# Mutating a nanobody against an Acinetobacter alpha/beta hydrolase

The target is an alpha/beta hydrolase from an unclassified Acinetobacter, possibly a single domain of it.

Target sequence: MPWIQKNAPAKVDSKKTVLLGSSLGGLSSAYLALENPNQISHVVPLSGSFWWQNAPTDLPNGMSKIIRDKTSQPKQHWFITANSYESSRNNNELSILETSPIVAADLKSKGHDVHYQSYIGGHSYAVWQVALQDALKHFFVHK

Starting nanobody, numbered sequentially along the chain: EVQLVESGGGVVQPGGSLRLSCVASRIGYRLKIIAWYRQTPGNQRDWLATIVRSGVTFYADSVKGRFTVSRDNAKNTVYLQMNSLRPEDTALYYCRDLVRLYWGQGTLVTVSS

Predicted structure:
């Protein structure tokens, strides 16, 4: 899978690097940002597939464990999104809508600057284009 | 096996308030990350709110400002405070533990004059 094609770094100025991606690319963007905190300053997981990875029995997903195990991390800026139709349809599963707020809360507990936004819609590029514009405005447009 | 138990549903007039409670059926089970859902006949369950262990909360836009989720860890209880109730809030309300995937049986809320 072309993780690099879905995890496009963008440099807004000489000291800021944005990592972004959708679905599995959102999951990998979160992983890569946490592994490279001195190189990645802003992160945009769009409908991240946080349900995908195995977790300890007392955690809802594997990303929660990774975040909790991090210590003394530089502060990063996160814009995390999920869409209203991305909830699980199975009583025995979680999906994007359930897990994304949990990841946001875990990151906040570690001192990151986190914005969580839900959108009306499904798992589609149309919604992600709007969400990305909102994320860039949130991070970089002065009021 | 652990089940969650909702309570506090009932009949209320439009503009009224109700507080729902969510507890575990087993005394030793500590509630983890709790979400509230509601369901009307013929529809999927709609997510309303989530509260994590630390007390951080998230809300669906449809209920933001009117509903408040909270927890009392000493009582091992999660609450949903519903204010400014409307007829369209009439539904079966569920709590769910998102770590162990336990559900409740639901509590009925009816908003009518």
């Amino acid at each position: 899978m072309p993780w690099i094609q879905k995890n496009a770094p963008a440099k807004v100025d000489s000291k800021k690097t944005v990592l972004l991606g959708s679905s599995l690319g959102g999951l990998s963007s979160a992983y890569l940002a946490l592994e490279n905190p001195n190189q990645i300053s802003h992160v945009v997981p769009l409908s991240g597939s946080f349900w995908w990875q195995n977790a300890p029995t007392d955690l809802p997903n594997g990303m929660s464990k990774i975040i909790r195990d991090k210590t003394s991390q530089p502060k990063q800026h996160w814009f995390i999104t999920a869409n209203s139709y991305e909830s699980s349809r199975n009583n025995n599963e979680l999906s994007i809508l359930e897990t994304s707020p949990i990841v946001a809360a875990d990151l906040k507990s570690k001192g990151h600057d986190v914005h969580y936004q839900s959108y009306i819609g499904g798992h589609s590029y149309a919604v992600w284009q709007v969400a990305l514009q909102d994320a860039l405005k949130h991070f970089f447009v002065h009021k | 096996e652990v089940q969650l138990v909702e309570s506090g549903g009932g009949v209320v007039q439009p503009g009224g308030s109700l507080r729902l409670s969510c507890v575990a059926s087993r005394i030793g089970y500590r509630l983890k990350i709790i979400a509230w859902y509601r369901q009307t006949p013929g529809n999927q369950r709609d997510w309303l709110a989530t509260i994590v262990r630390s007390g951080v909360t998230f809300y669906a836009d449809s209920v933001k400002g009117r509903f408040t989720v909270s927890r009392d860890n000493a009582k091992n209880t999660v609450y949903l405070q519903m204010n400014s109730l409307r007829p369209e809030d009439t539904a079966l309300y569920y709590c769910r533990d998102l770590v162990r995937l336990y559900w409740g049986q639901g509590t009925l809320v009816t908003v009518s004059s």

All structures and binding effects here come from computation, not measurement.

## Candidate 1

Would Gly28→Asn/Ser54→Asn loosen the nanobody's grip on the target? Yes, its predicted grip loosens.

Neither Gly28 in the binder's CDR1 loop nor Ser54 in CDR2 makes a steady contact beforehand, and the variant cannot be placed reliably on the target. Contacts therefore do not explain the loss. Either mutation might disturb the shape of its loop, and neither is kept.

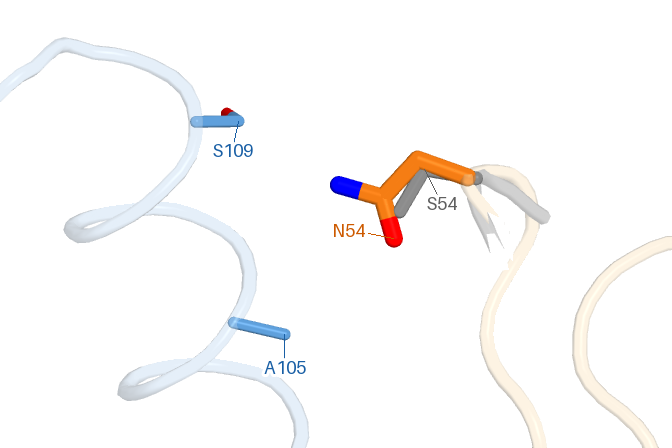
Ser54→Asn with target Ala105 and Ser109; close-ups show the old side chain in gray, the new one in orange and target residues in blue. These views use one predicted model apiece and draw its polar contacts as dashes; the text goes by what most predictions agree on, which may be fewer bonds.

## Candidate 2

Is Leu98→Ile/Leu101→Asn at least as good as the best design so far? No, it is predicted to fall short.

Both leucines belong to CDR3. Leu98 rests against target Leu94 and Ile102, and Leu101 against target Asn92 and Leu94. The variant has no convincing bound arrangement. Reshaping one leucine and making the other polar may spoil the hydrophobic cover over target Leu94, though their effects cannot be separated here. The starting design stays.

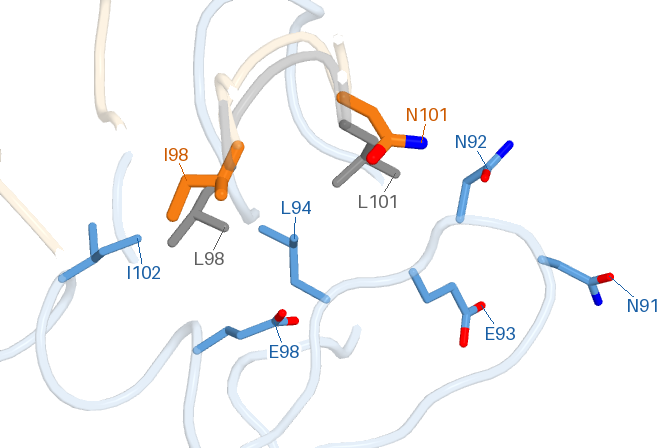
Leu98→Ile/Leu101→Asn with target Asn91, Asn92, Glu93, Leu94, Glu98 and Ile102.

## Candidate 3

Is Phe58→Ile expected to increase affinity? Yes, a large increase is expected.

Binder position 58, in CDR2, lies against Pro101, Ala104 and Ala105 of a target helix and Tyr116 of a strand. Isoleucine touches the same residues as phenylalanine, but the surrounding interface shifts. Framework Trp47 moves from target Leu97 to Pro101 and Tyr116, and binder Ser54 gains a hydrogen bond to target Ser109. Framework Tyr37 and Gln44 lose their hydrogen bonds to target Glu98 and Arg89, respectively.

The smaller side chain probably lets the binder settle more snugly against the helix. This becomes the best design so far.

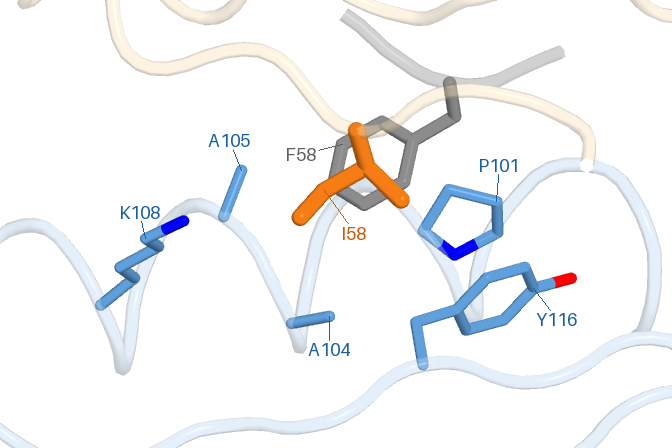
Phe58→Ile with target Pro101, Ala104, Ala105, Lys108 and Tyr116.

## Candidate 4

Does Ser54→Thr/Val56→Ala raise, lower or preserve binding? It raises predicted binding.

In CDR2, Thr54 lies against target Ser109, to which the serine had hydrogen bonded. Ala56 keeps valine's contacts with target Ala105 and Ser109 but no longer reaches Lys108. That lysine now forms a hydrogen bond with the backbone of binder Thr57.

A shorter side chain at 56 may let the backbone approach the helix, but neither mutation can be credited alone. Both are carried forward.

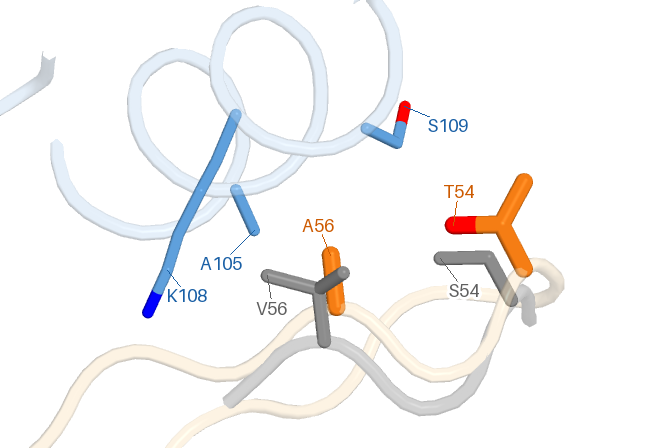
Ser54→Thr/Val56→Ala with target Ala105, Lys108 and Ser109.

## Candidate 5

Does Thr57→Val improve binding, or is it a liability? It improves modelled binding.

This CDR2 residue bonds to target Lys108 through its backbone, both before and after. Valine has nearly the shape of threonine, with a methyl in place of the hydroxyl, so it is unsurprising that the bond survives. The unchanged contacts do not explain the gain. Val57 joins the best design so far.

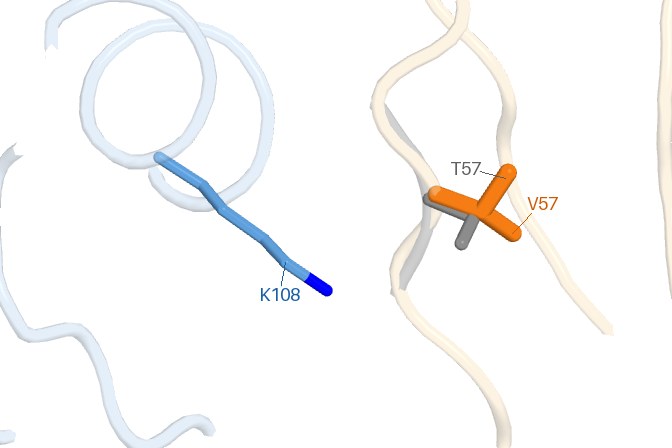
Thr57→Val with target Lys108.

## Candidate 6

Would Ile58→Phe cost the binder some of its grip? Yes, the predicted grip loosens sharply.

The original ring returns to a CDR2 that has since changed. Isoleucine fits against target Pro101, Ala104, Ala105 and Tyr116, whereas the phenylalanine variant finds no dependable position on the target. Together with candidate 3, this suggests that the patch suits a compact aliphatic group better than a broad ring. Ile58 stays.

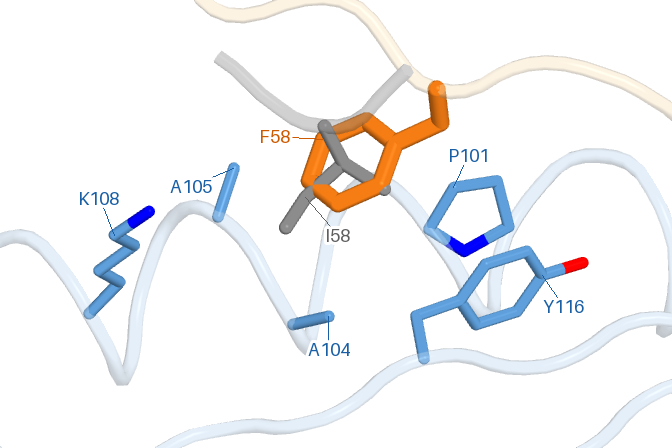
Ile58→Phe with target Pro101, Ala104, Ala105, Lys108 and Tyr116.

## Candidate 7

Does Leu101→Val at least match the best design so far? No, its predicted binding is weaker.

Binder Leu101 now spans Asn92, Glu93 and Leu94 in a target loop. The shorter valine touches Asn92 and Leu94 but misses Glu93. Nearby, framework Trp103 loses both its hydrogen bond and its packing with target Asn91. Leucine's reach and shape seem to help seat this end of CDR3, and it is retained.

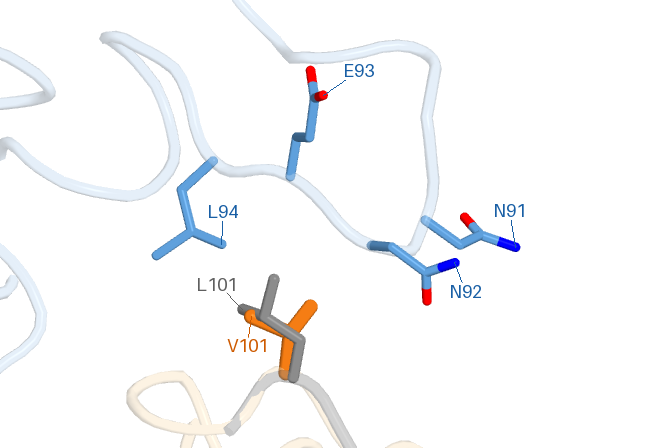
Leu101→Val with target Asn91, Asn92, Glu93 and Leu94.

## Candidate 8

Should Ala56→Leu/Leu101→Ile increase affinity? No, a large decrease is expected.

In CDR2, Leu56 touches target Lys108 and Ser109 but gives up Ala105. Binder Val57 loses its backbone bond to Lys108, and Val52 replaces Thr50 against target Ile102. In CDR3, Ile101 keeps leucine's partners, yet binder Trp103 again loses its hydrogen bond to target Asn91. New hydrogen bonds from binder Thr54 to target Ser109 and from binder Arg96 to the backbone of target Glu93 do not make up the difference.

Bulk at 56 may displace CDR2, and branching near the backbone at 101 may unsettle CDR3. The blame cannot be divided, and both mutations are dropped.

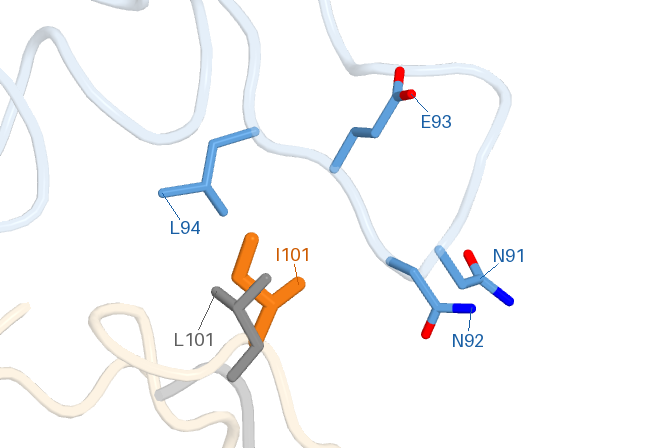
Leu101→Ile with target Asn91, Asn92, Glu93 and Leu94.

## Candidate 9

Does Leu98→Trp raise, lower or preserve binding? It lowers predicted binding substantially.

Binder Leu98 bridges Leu94 in the target loop and Ile102 in the helix. Tryptophan keeps Ile102 but trades Leu94 for target Glu98. Binder Ile58 also separates from target Pro101, Val99 from target Leu59, and Trp103 loses its hydrogen bond to target Asn91. Such scattered losses suggest that the large ring pushes the surfaces apart. The mutation is discarded.

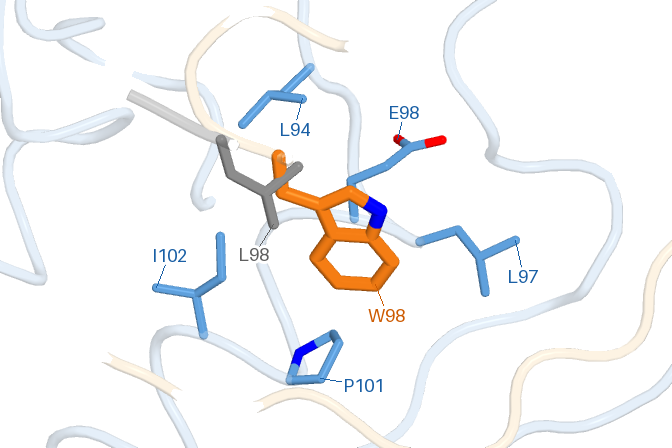
Leu98→Trp with target Leu94, Leu97, Glu98, Pro101 and Ile102.

## Candidate 10

Is Ile33→Gln a help or a liability? It is a predicted liability.

Ile33, in CDR1, touches target Pro60 and Ile102, while glutamine reaches only Pro60. Neither target side chain can hydrogen bond to an amide, so the mutation probably gives up hydrophobic contact for nothing in return. Ile33 remains.

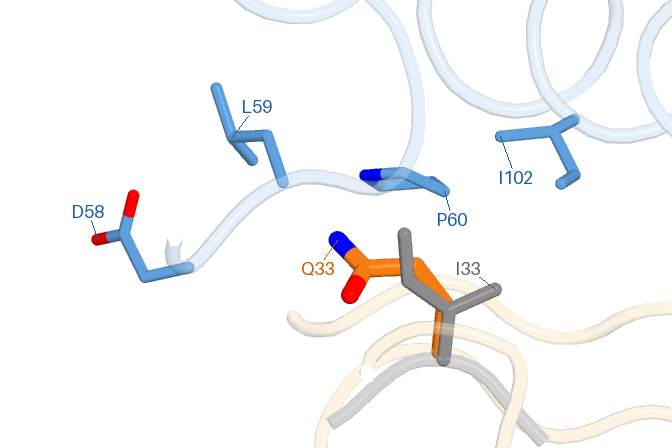
Ile33→Gln with target Asp58, Leu59, Pro60 and Ile102.

## Candidate 11

Would Leu98→Ile by itself loosen the grip? Yes, the modelled grip is far weaker.

Isoleucine still meets target Ile102 but loses Leu94, and binder Leu101 slips off target Glu93. Leucine and isoleucine are equal in size, but isoleucine branches closer to the backbone. That shape apparently cannot span the gap between loop and helix, so Leu98 stays.

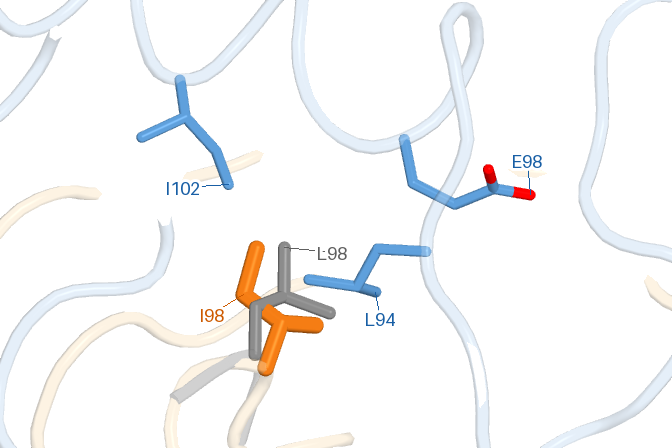
Leu98→Ile with target Leu94, Glu98 and Ile102.

## Candidate 12

Does Leu98→Lys hold its own against the best design so far? No, it is predicted to fall far short.

No trustworthy complex emerges, so the lysine's contacts are unknown. Although target Glu98 is nearby, the leucine's partners are the nonpolar target Leu94 and Ile102. Burying a charge between them is likely to be costly. The mutation is not kept.

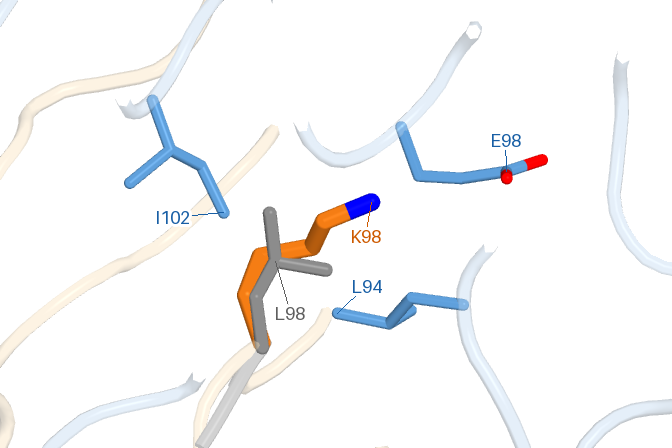
Leu98→Lys, laid onto the earlier design's pose, with target Leu94, Glu98 and Ile102.

## Candidate 13

Is higher affinity expected from Leu98→Met? No, about the same affinity is expected.

Methionine keeps both target Leu94 and Ile102 and also touches target Glu98, while binder Ala56 picks up target Lys108. Being flexible and nonpolar, methionine can apparently form the bridge that tryptophan and isoleucine miss. The added contacts bring no clear benefit, so the best design so far keeps leucine.

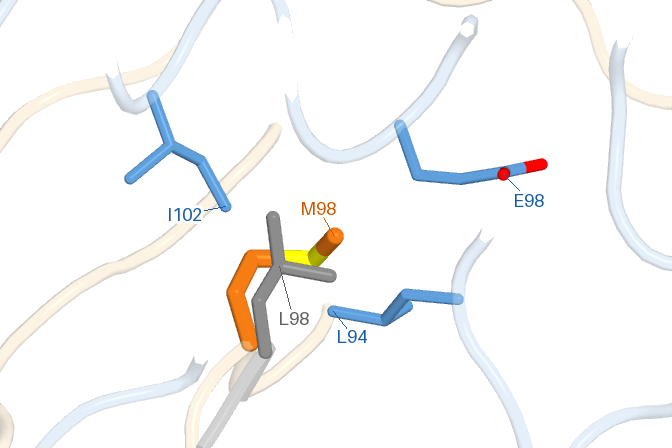
Leu98→Met with target Leu94, Glu98 and Ile102.

## Candidate 14

Does Val52→Thr/Arg53→Phe raise, lower or preserve binding? It greatly lowers computed binding.

In CDR2, Thr52 touches target Ala105 just as valine does, though it brings a hydroxyl to a nonpolar contact. Arg53 hydrogen bonds to the backbone of target Asp58. The phenylalanine side chain cannot do this and finds no lasting partner. Binder Val99 also loses target Leu59.

Releasing this target loop is a plausible cause, but the threonine may contribute too. Neither mutation goes forward.

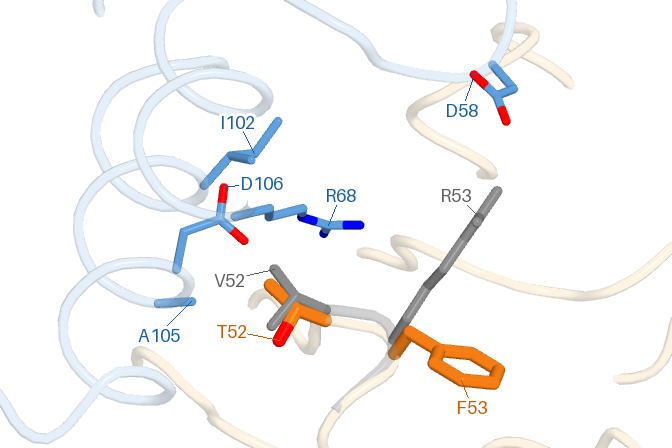
Val52→Thr/Arg53→Phe with target Asp58, Arg68, Ile102, Ala105 and Asp106.

## Candidate 15

Does Thr50→Val help binding or hurt it? Neither; it is predicted to be about neutral.

Thr50, in CDR2, rests on target Ile102. Valine keeps that contact and adds target Pro101. The site seems to accept either of these similarly shaped side chains, with or without a hydroxyl. Thr50 is left in place.

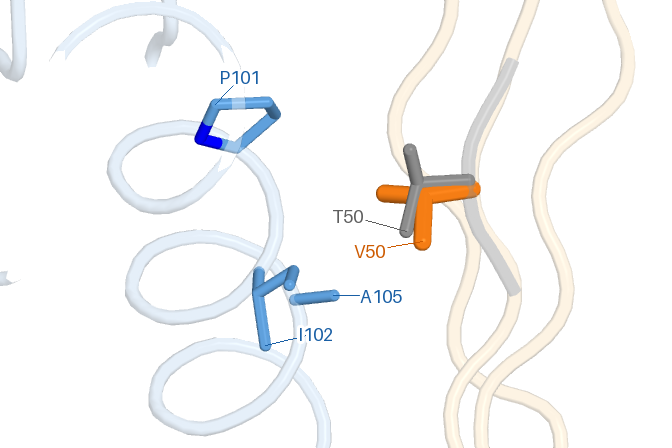
Thr50→Val with target Pro101, Ile102 and Ala105.

## Candidate 16

Would Arg100→Ser weaken the binder's hold? No, its predicted hold stays about the same.

Arg100, in CDR3, only grazes target Thr57, and serine makes no steady contact. Binder Trp103 stops packing against target Asn91, with little apparent cost. The arginine seems to contribute little, but replacing it gains nothing, so it stays.

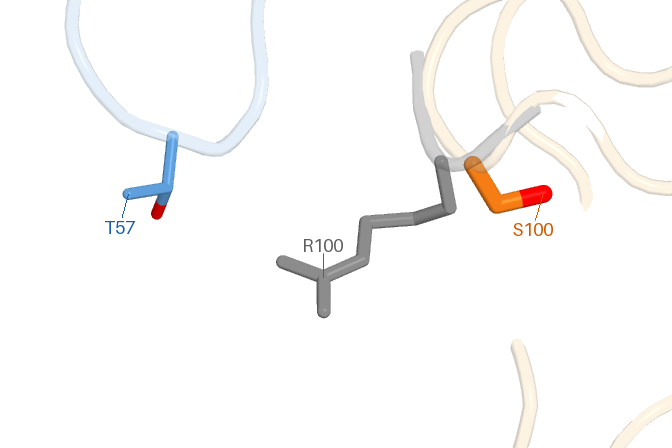
Arg100→Ser with target Thr57.

## The best design overall

Candidate 5 is the best design, carrying Ser54→Thr/Val56→Ala/Thr57→Val/Phe58→Ile, all in CDR2. Its interface is modelled with confidence, and it is predicted to bind far better than the starting nanobody.

Final sequence: EVQLVESGGGVVQPGGSLRLSCVASRIGYRLKIIAWYRQTPGNQRDWLATIVRTGAVIYADSVKGRFTVSRDNAKNTVYLQMNSLRPEDTALYYCRDLVRLYWGQGTLVTVSS

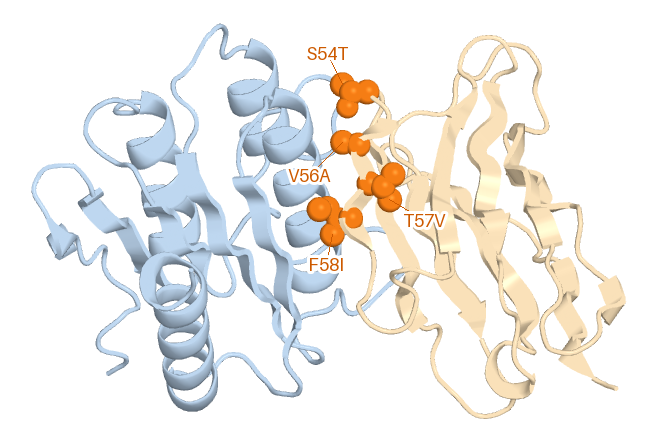
The whole final complex, with the target in pale blue, the binder in pale orange and side chains that differ from the start as orange spheres.

## What this target wants from a binder

Along the target helix from Pro101 to Ser109, the predictions favor compact, mostly nonpolar side chains. The clearest preference is isoleucine over phenylalanine at binder position 58, which shares target Pro101 and Tyr116 with framework Trp47. Thr54 and Ala56 are favored as a pair, and valine is favored at 57, where the backbone bonds to target Lys108. Binder Ile33 covers target Pro60 and Ile102, and position 50 accepts threonine or valine.

Between target Leu94 and Ile102, the predictions favor leucine or methionine at binder position 98. Leucine is also preferred at 101, against the target's Asn91–Leu94 loop, where binder Arg96 and Trp103 hydrogen bond to Asn91. Binder Arg53 and Val99 hold the target loop around Asp58, and framework Asp61 bonds to target Gln117. Binder position 100 appears to matter little.

The predictions argue against tryptophan, isoleucine or lysine at binder position 98, glutamine at 33 and valine at 101. Leucine at 56, isoleucine or asparagine at 101, asparagine at 28 or 54, threonine at 52 and phenylalanine at 53 also deserve caution, though each fares poorly in a pair and is never tested alone.